The target is an ANTAR domain-containing protein from Streptomyces.

Target sequence: MTSEASERRAVQEPYEAELSKTRLEDENLQLKQAVLSHATVDQAIGVIVALGGLAPGRSWDVLREVSQRTNIKLRHVAELIIDWAQTGDLPRDIREELESRLRQAKCRVGGGNGAP

Starting binder sequence: PTIAERLDWIVRILDRQIENTRNGKLSLTAAKYILYFIDALIEKLEAQGSSPEVRYFLRARRSQQRRLRALIAEMAA

A model of the two together, with the target as the first chain:
């Protein structure tokens, strides 16, 4: 009696424990991916705020429009912009669209080309 | 090119925006977004290893991070 109940319980508990562990691991991965996705976009908005002195909402619009105009996923555009801030390398299409959106979003001040 | 040469324009922009934060020319929300950018730079530098050049540039970014965090905390108080 106890033997059969214990056997059934033991089999059920490892199975349920393994399912719970797998579920937690999936949820953890999903949370990490959601955090990384939001953090990456927020970081790219930060680049745009820094470059343009724009309000965060306006900076979000710039990022979204660059993604739409280039047909590149928003997260990927954000990753490229963050990498550009470190490397100086940004695909021409994205760089030109970003510069165009920034130019439209801010007043231009006379003062040369900004070359080194 | 060195890390410093690749990121020189970013250093100037970040110092300018930290000063603008101090002078009240940037909102609290905008300052928090610039902090996200600084955090990203630190993360990327930490991933590049521990050469003397990387450590030097990382120290500079951490200094900017500390200064901006202090300003944000003051503005939020």
């Amino acid at each position: 009696m106890t033997s059969e109940a214990s056997e059934r319980r033991a089999v059920q508990e490892p199975y349920e424990a393994e399912l719970s562990k797998t579920r937690l691991e999936d949820e953890n991965l999903q949370l990490k991916q959601a955090v990384l996705s939001h953090a990456t976009v927020d970081q790219a908005i930060g680049v745009i705020v820094a470059l343009g002195g724009l309000a965060p909402g306006r900076s979000w619009d710039v990022l979204r429009e660059v993604s739409q105009r280039t047909n590149i996923k928003l997260r990927h555009v954000a990753e490229l912009i963050i990498d550009w801030a470190q490397t100086g390398d940004l695909p021409r299409d994205i760089r030109e669209e970003l510069e165009s959106r920034l130019r439209q979003a801010k007043c231009r001040v006379g003062g040369g080309n900004g070359a080194p | 090119p060195t890390i410093a040469e690749r990121l020189d324009w970013i250093v100037r922009i970040l110092d300018r925006q930290i000063e603008n934060t101090r002078n009240g020319k940037l909102s609290l929300t905008a300052a928090k977004y610039i902090l996200y950018f600084i955090d990203a730079l630190i993360e990327k530098l930490e991933a590049q290893g521990s050469s003397p050049e990387v450590r030097y540039f990382l120290r500079a970014r951490r200094s900017q991070q500390r200064r901006l965090r202090a300003l944000i905390a003051e503005m939020a108080a």

All structures and changes in binding described here are predictions, not measurements.

## Trial 1

Q: Do L7V, Y33F and L41E make this a better or a worse binder?

A: A much worse one, by prediction. In the starting binder, L7 touches target Q86, Y33 lies against target D42, I45 and P56, and L41 meets target A85 and Q86. The variant cannot be placed reliably, so its contacts are unknown. Putting a charge in place of the packed L41 may be costly, but the three effects cannot be separated.

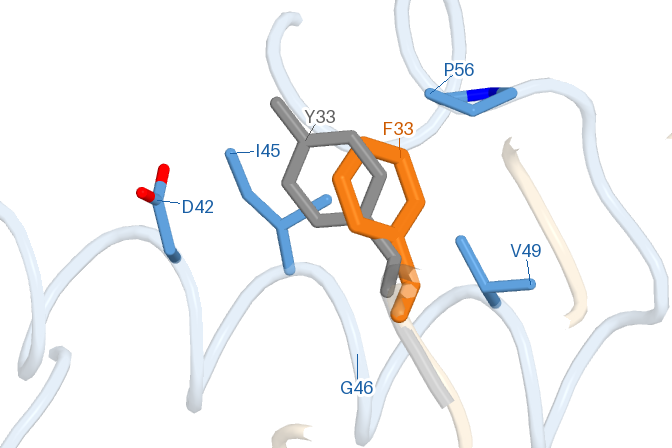
Y33F overlaid on the earlier pose, with the old side chain gray, the new one orange, and target D42, I45 and P56 among the blue residues. In every panel, a dashed line is a polar contact in that particular model; the description keeps to bonds found in a majority of the models.

## Trial 2

Q: With I34G, does the binder become less sticky toward the target?

A: Yes, it is predicted to be far less sticky. I34, on the binder's second helix, rests against target V49 and A50. Glycine leaves no clear binding arrangement, probably because it removes that hydrophobic contact and may also loosen the helix.

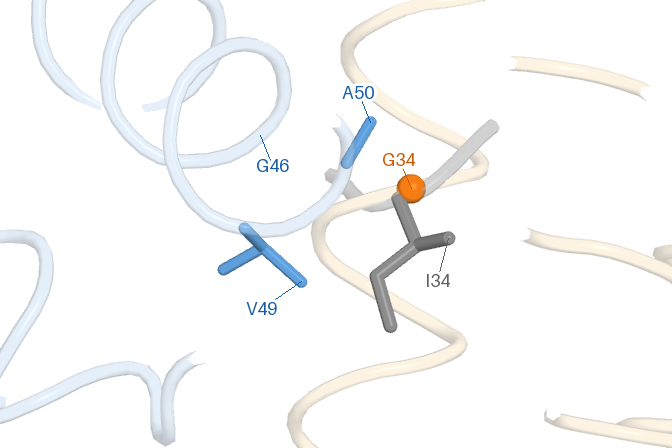
I34G beside target G46, V49 and A50.

## Trial 3

Q: What does F37S do to the strength of the complex?

A: Nothing notable in the prediction. Binder F37 covers target G46, V47, A50 and A85, while serine reaches only G46 and V47. The contacts do not explain why losing the ring costs so little. The substitution is not kept.

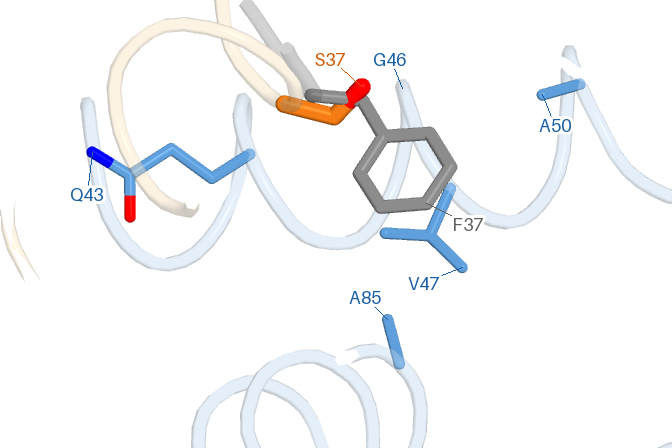
F37S with target G46, V47, A50 and A85.

## Trial 4

Q: What does I34A do to affinity for the target?

A: It sharply reduces predicted affinity. Isoleucine's fit against target V49 and A50 gives way to an uncertain placement. Alanine favors helices yet fares poorly, as glycine does, which suggests that the loss of hydrophobic bulk is the shared problem.

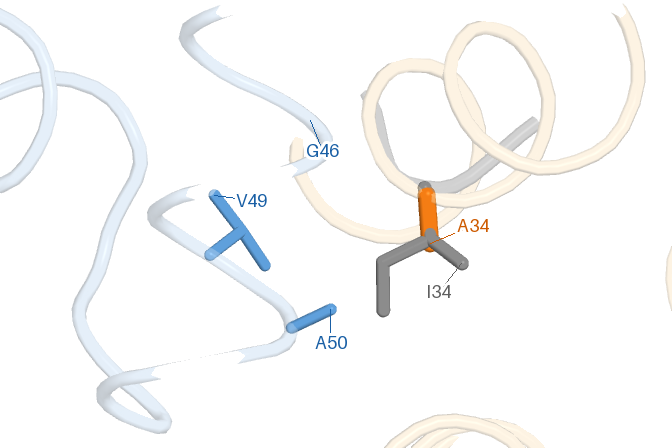
I34A facing target G46, V49 and A50.

## Trial 5

Q: Is the binder better or worse with R6Y and Y36L?

A: Worse, as computed. Binder R6 only grazes target T87, whereas Y36 lies along target D42 and Q43. No dependable complex emerges afterward. Tyrosine may suit those polar neighbors better than leucine does, though R6Y could also be responsible.

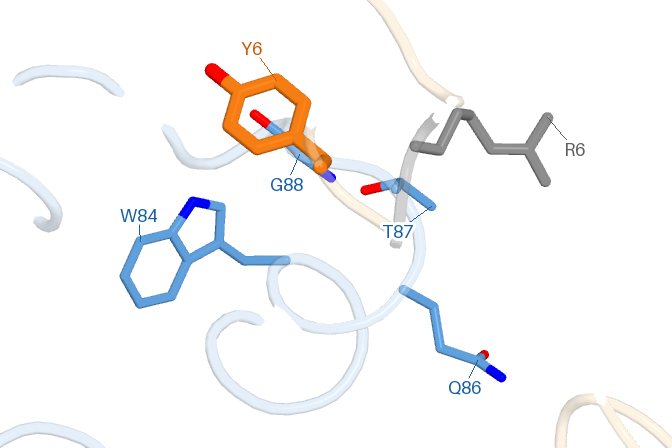
R6Y laid onto the earlier pose, near target W84, Q86, T87 and G88.

## Trial 6

Q: Do W9Y, F37Y and K44N make the binder less sticky?

A: Yes, much less sticky in the model. Binder W9 originally contacts target L51 and W84, F37 covers the patch around target G46, and K44 forms a salt bridge with target D83. The new contacts are uncertain. Neutral asparagine cannot keep the charge pair, which is one possible cause among several.

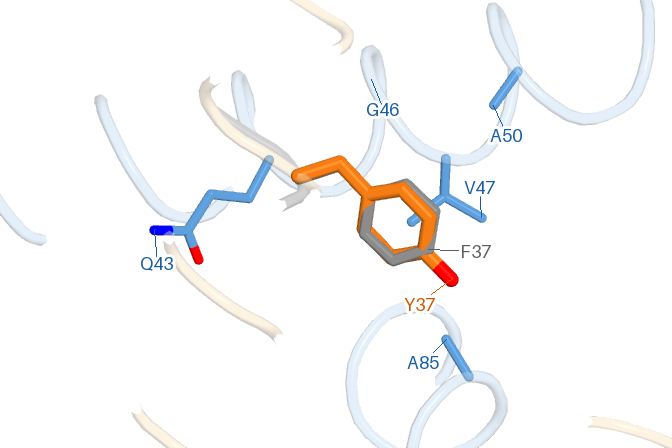
F37Y with target G46, V47, A50 and A85.

## Trial 7

Q: How do L7N, Y33T and E43T affect the strength of the complex?

A: They are predicted to weaken it greatly. Binder L7 meets target Q86, Y33 spans target D42, I45 and P56, and binder E43 just brushes target Q43. The variant has no settled position. Threonine probably cannot cover the surface that the Y33 ring does, but that change is not tested alone.

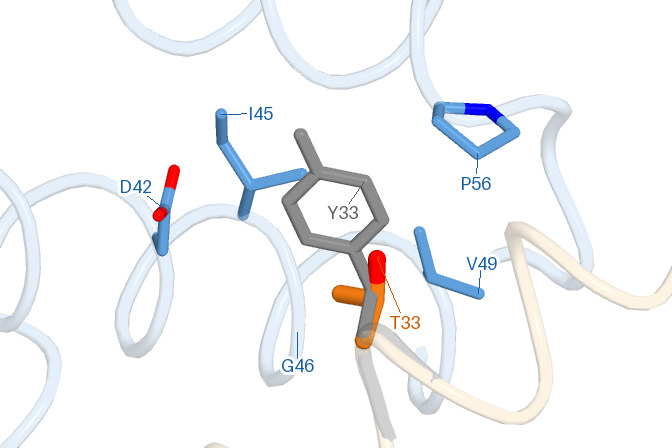
Y33T superimposed on the earlier pose, with target D42, I45 and P56.

## Trial 8

Q: What happens to affinity with Y36F and F37V?

A: Computed affinity falls steeply. These binder neighbors originally cover target D42, Q43, G46, V47, A50 and A85, and the variant gives no trustworthy contacts. Since serine is tolerated at 37, losing that ring is an unlikely explanation by itself. The missing Y36 hydroxyl or valine's branching close to the backbone may matter.

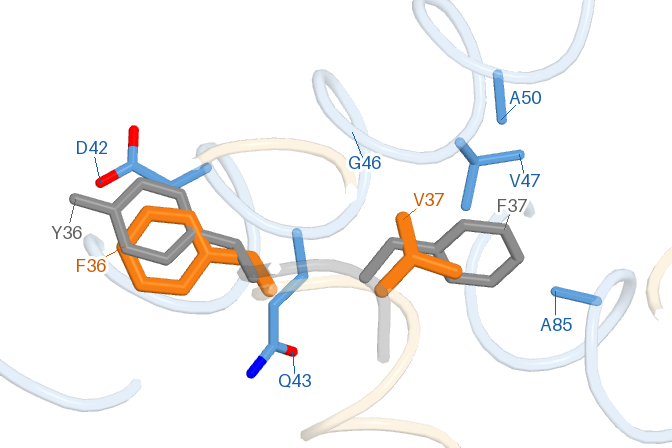
Y36F and F37V beside target D42, Q43, G46 and V47.

## Trial 9

Q: Do T29F and Q48L give a better or a worse binder?

A: A far worse one is predicted. At opposite ends of the binder's second helix, T29 rests on target P56 and Q48 skims target Q86. With both made hydrophobic, the binding position becomes unclear. The contacts do not reveal which substitution is responsible.

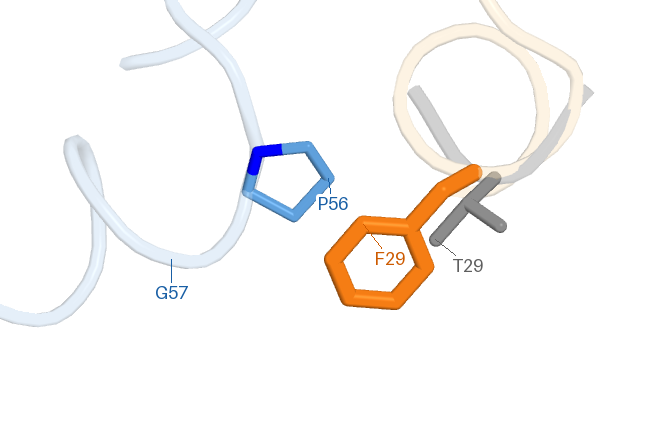
T29F overlaid on the earlier pose, next to target P56 and G57.

## Trial 10

Q: With Y33K, F37I and L41F, does the binder lose stickiness?

A: Yes, it is expected to lose a great deal. The original residues form a stripe along the binder's second helix, running from target P56 across G46 and V47 to A85 and Q86. The variant cannot be positioned with confidence. Adding a charge and reshaping two hydrophobic side chains may spoil that stripe's fit.

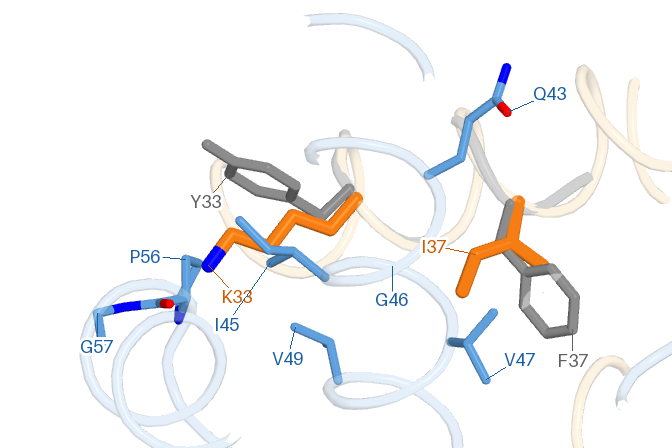
Y33K and F37I laid onto the earlier pose, with target I45, G46, V47 and P56.

## Trial 11

Q: What do W9M, Y33I and F37M do to the strength of the complex?

A: They greatly weaken the modelled complex. The binder loses aromatic rings that touch target L51, P56 and V47, respectively, among other residues, and no reliable arrangement results. All three replacements are hydrophobic, so shape appears to matter as well as oiliness.

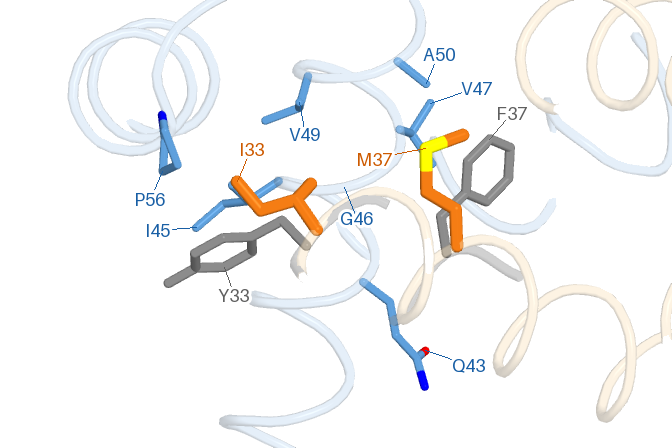
Y33I and F37M superimposed on the earlier pose, with target I45, V47, A50 and P56.

## Trial 12

Q: How do R6Y and L41H change affinity?

A: They reduce predicted affinity. Beforehand, binder R6 lightly touches target T87 and L41 sits against target A85 and Q86; afterward, the contacts are unresolved. Polar histidine may replace leucine poorly. However, R6Y also appears in the loss in trial 5, so it remains a suspect.

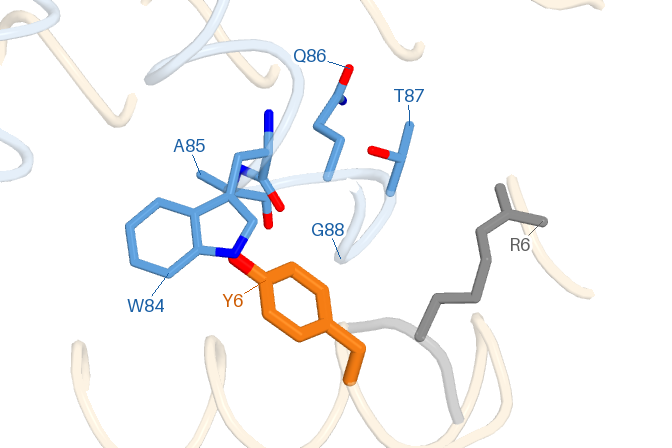
R6Y overlaid on the earlier pose, near target W84, A85 and T87.

## Trial 13

Q: Would A30V, L41K and Q48M make a better or a worse binder?

A: A much worse one, according to the prediction. Binder A30 sits against target P56, L41 meets target A85 and Q86, and Q48 hardly reaches target Q86. The variant's placement is doubtful. Every replacement of L41 has accompanied a loss, hinting that leucine fits well, but each comes with other substitutions.

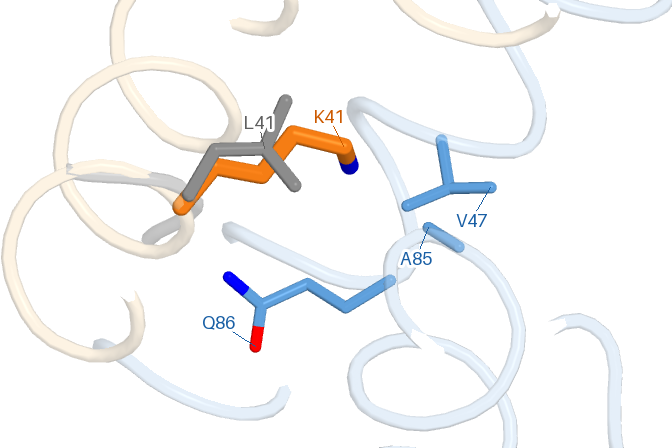
L41K laid onto the earlier pose, with target V47, A85 and Q86.

## Trial 14

Q: Is the binder less sticky with Q17L and I34N?

A: Yes, its computed stickiness drops sharply. Q17, on the binder's first helix, hydrogen-bonds to the backbone of target A50, while I34 contacts target V49 and A50. No convincing complex remains. Leucine's side chain cannot make that bond and asparagine is polar, so both may be mismatched here.

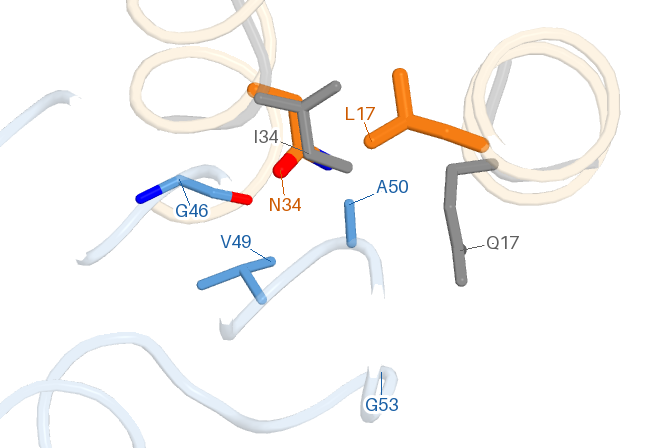
Q17L and I34N around target V49, A50 and G53.

## Trial 15

Q: What does Q17V alone do to the strength of the complex?

A: It weakens it severely in the model, leaving the binder's position uncertain. Valine is shorter than glutamine and has no side-chain hydrogen-bond donor. This supports the inference that binder position 17 needs to reach and bond to the backbone of target A50.

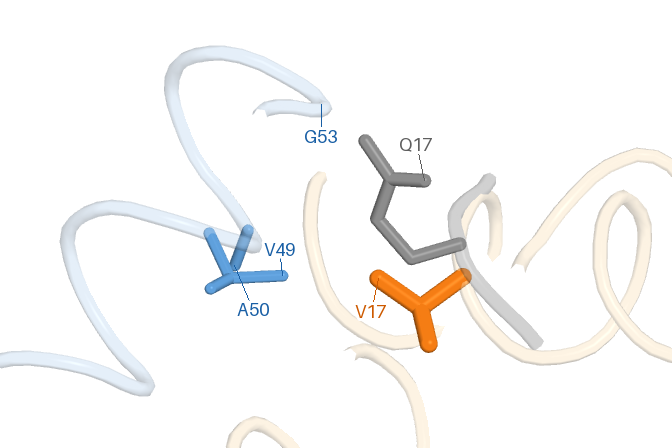
Q17V superimposed on the earlier pose, near target V49, A50 and G53.

## Trial 16

Q: What does A40Q do to affinity?

A: It is expected to reduce it greatly. Binder A40 tucks its methyl group against target Q43, whereas the glutamine variant finds no well-defined fit. There is probably too little room for the longer side chain. The starting binder remains the best design so far.

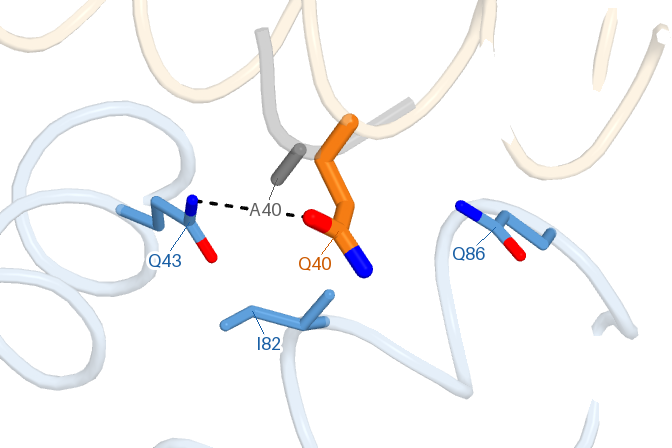
A40Q among target Q43, I82 and Q86.

## Trial 17

Q: Do T29E and A60K turn this into a better or a worse binder?

A: A far better one, by prediction. Binder E29 touches target P56 just as threonine does, and position 60, on the third helix, has no lasting target contact before or after. Binder I10 loses its contact with target A85. These contacts do not explain the gain; altered charge or helix stability might. Both substitutions enter the best design so far.

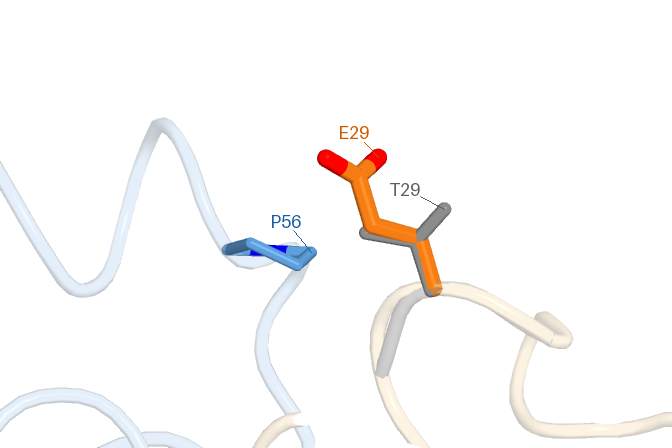
T29E next to target P56.

## Trial 18

Q: With Q17R added, does the binder become less sticky?

A: No, it is predicted to become stickier. Arginine keeps both the contact with target A50 and the hydrogen bond to its backbone. Elsewhere, binder R6 gains hydrogen bonds to the backbones of target W84 and A85, and binder I13 leaves target A50 in favor of L51. A longer donor may preserve the anchor while letting the first helix settle differently. Q17R is carried forward.

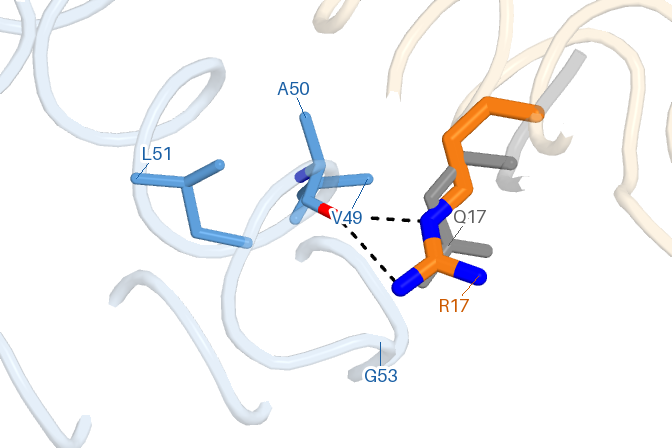
Q17R with target V49, A50, L51 and G53.

## Trial 19

Q: What do W9R, E53R and R61F do to the strength of the complex?

A: They are predicted to strengthen it relative to the best design so far. Binder W9 touches target L51, but R9 makes no consistent target contact, nor do binder positions 53 and 61 on the third helix, before or after. Binder R17 stops packing against target A50 but keeps its hydrogen bond. The contacts leave the gain unexplained, and no single substitution can be credited. All three are kept.

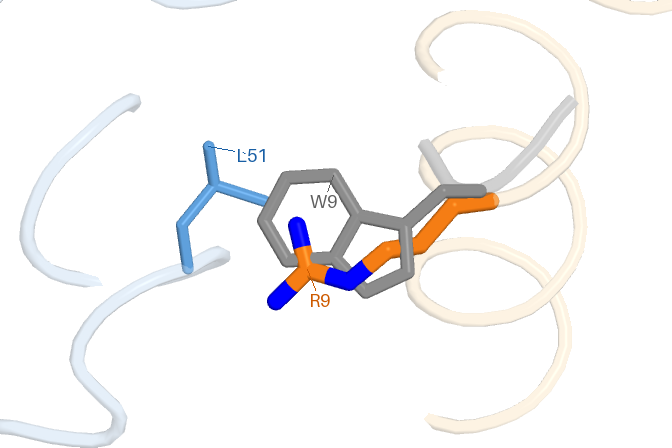
W9R near target L51.

## The final design

The best design overall carries W9R, Q17R, T29E, E53R, A60K and R61F. It is predicted to bind far better than the start, with a confidently modelled interface.

Final binder sequence: PTIAERLDRIVRILDRRIENTRNGKLSLEAAKYILYFIDALIEKLEAQGSSPRVRYFLRKFRSQQRRLRALIAEMAA

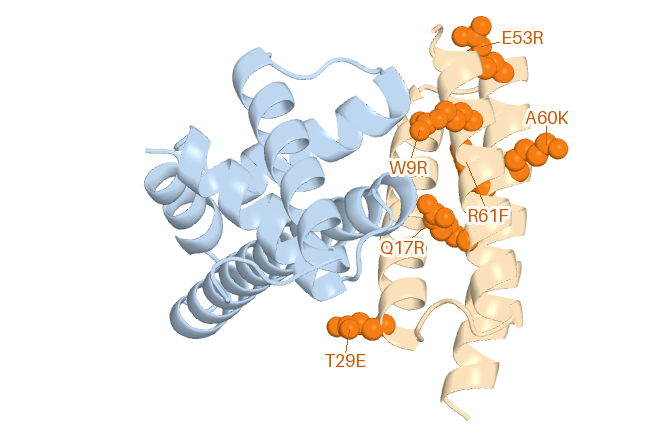
The whole final complex, with the target pale blue, the binder pale orange, and side chains that differ from the start as orange spheres.

## What this target wants

On the binder's first helix, the predictions favor long hydrogen-bond donors that reach the target's backbone. Arginine at 17, bonded to target A50, does better than glutamine, while valine does much worse. R6 bonds to target W84 and A85, and L7 and I13 add packing against target Q86 and L51.

On the second helix, they favor hydrophobic bulk at 34, against target V49 and A50, and a small residue at 40, against target Q43. Binder Y33 and Y36 near target D42, L41 against target Q86, and K44 paired with target D83 also seem worth keeping, although they are changed only in combination. Position 37 sits centrally yet tolerates serine.

The predictions disfavor shrinking binder position 34, enlarging 40, removing the donor at 17, or replacing several interface aromatics at once. They favor T29E with A60K, and W9R with E53R and R61F, as groups whose benefit the contacts do not explain.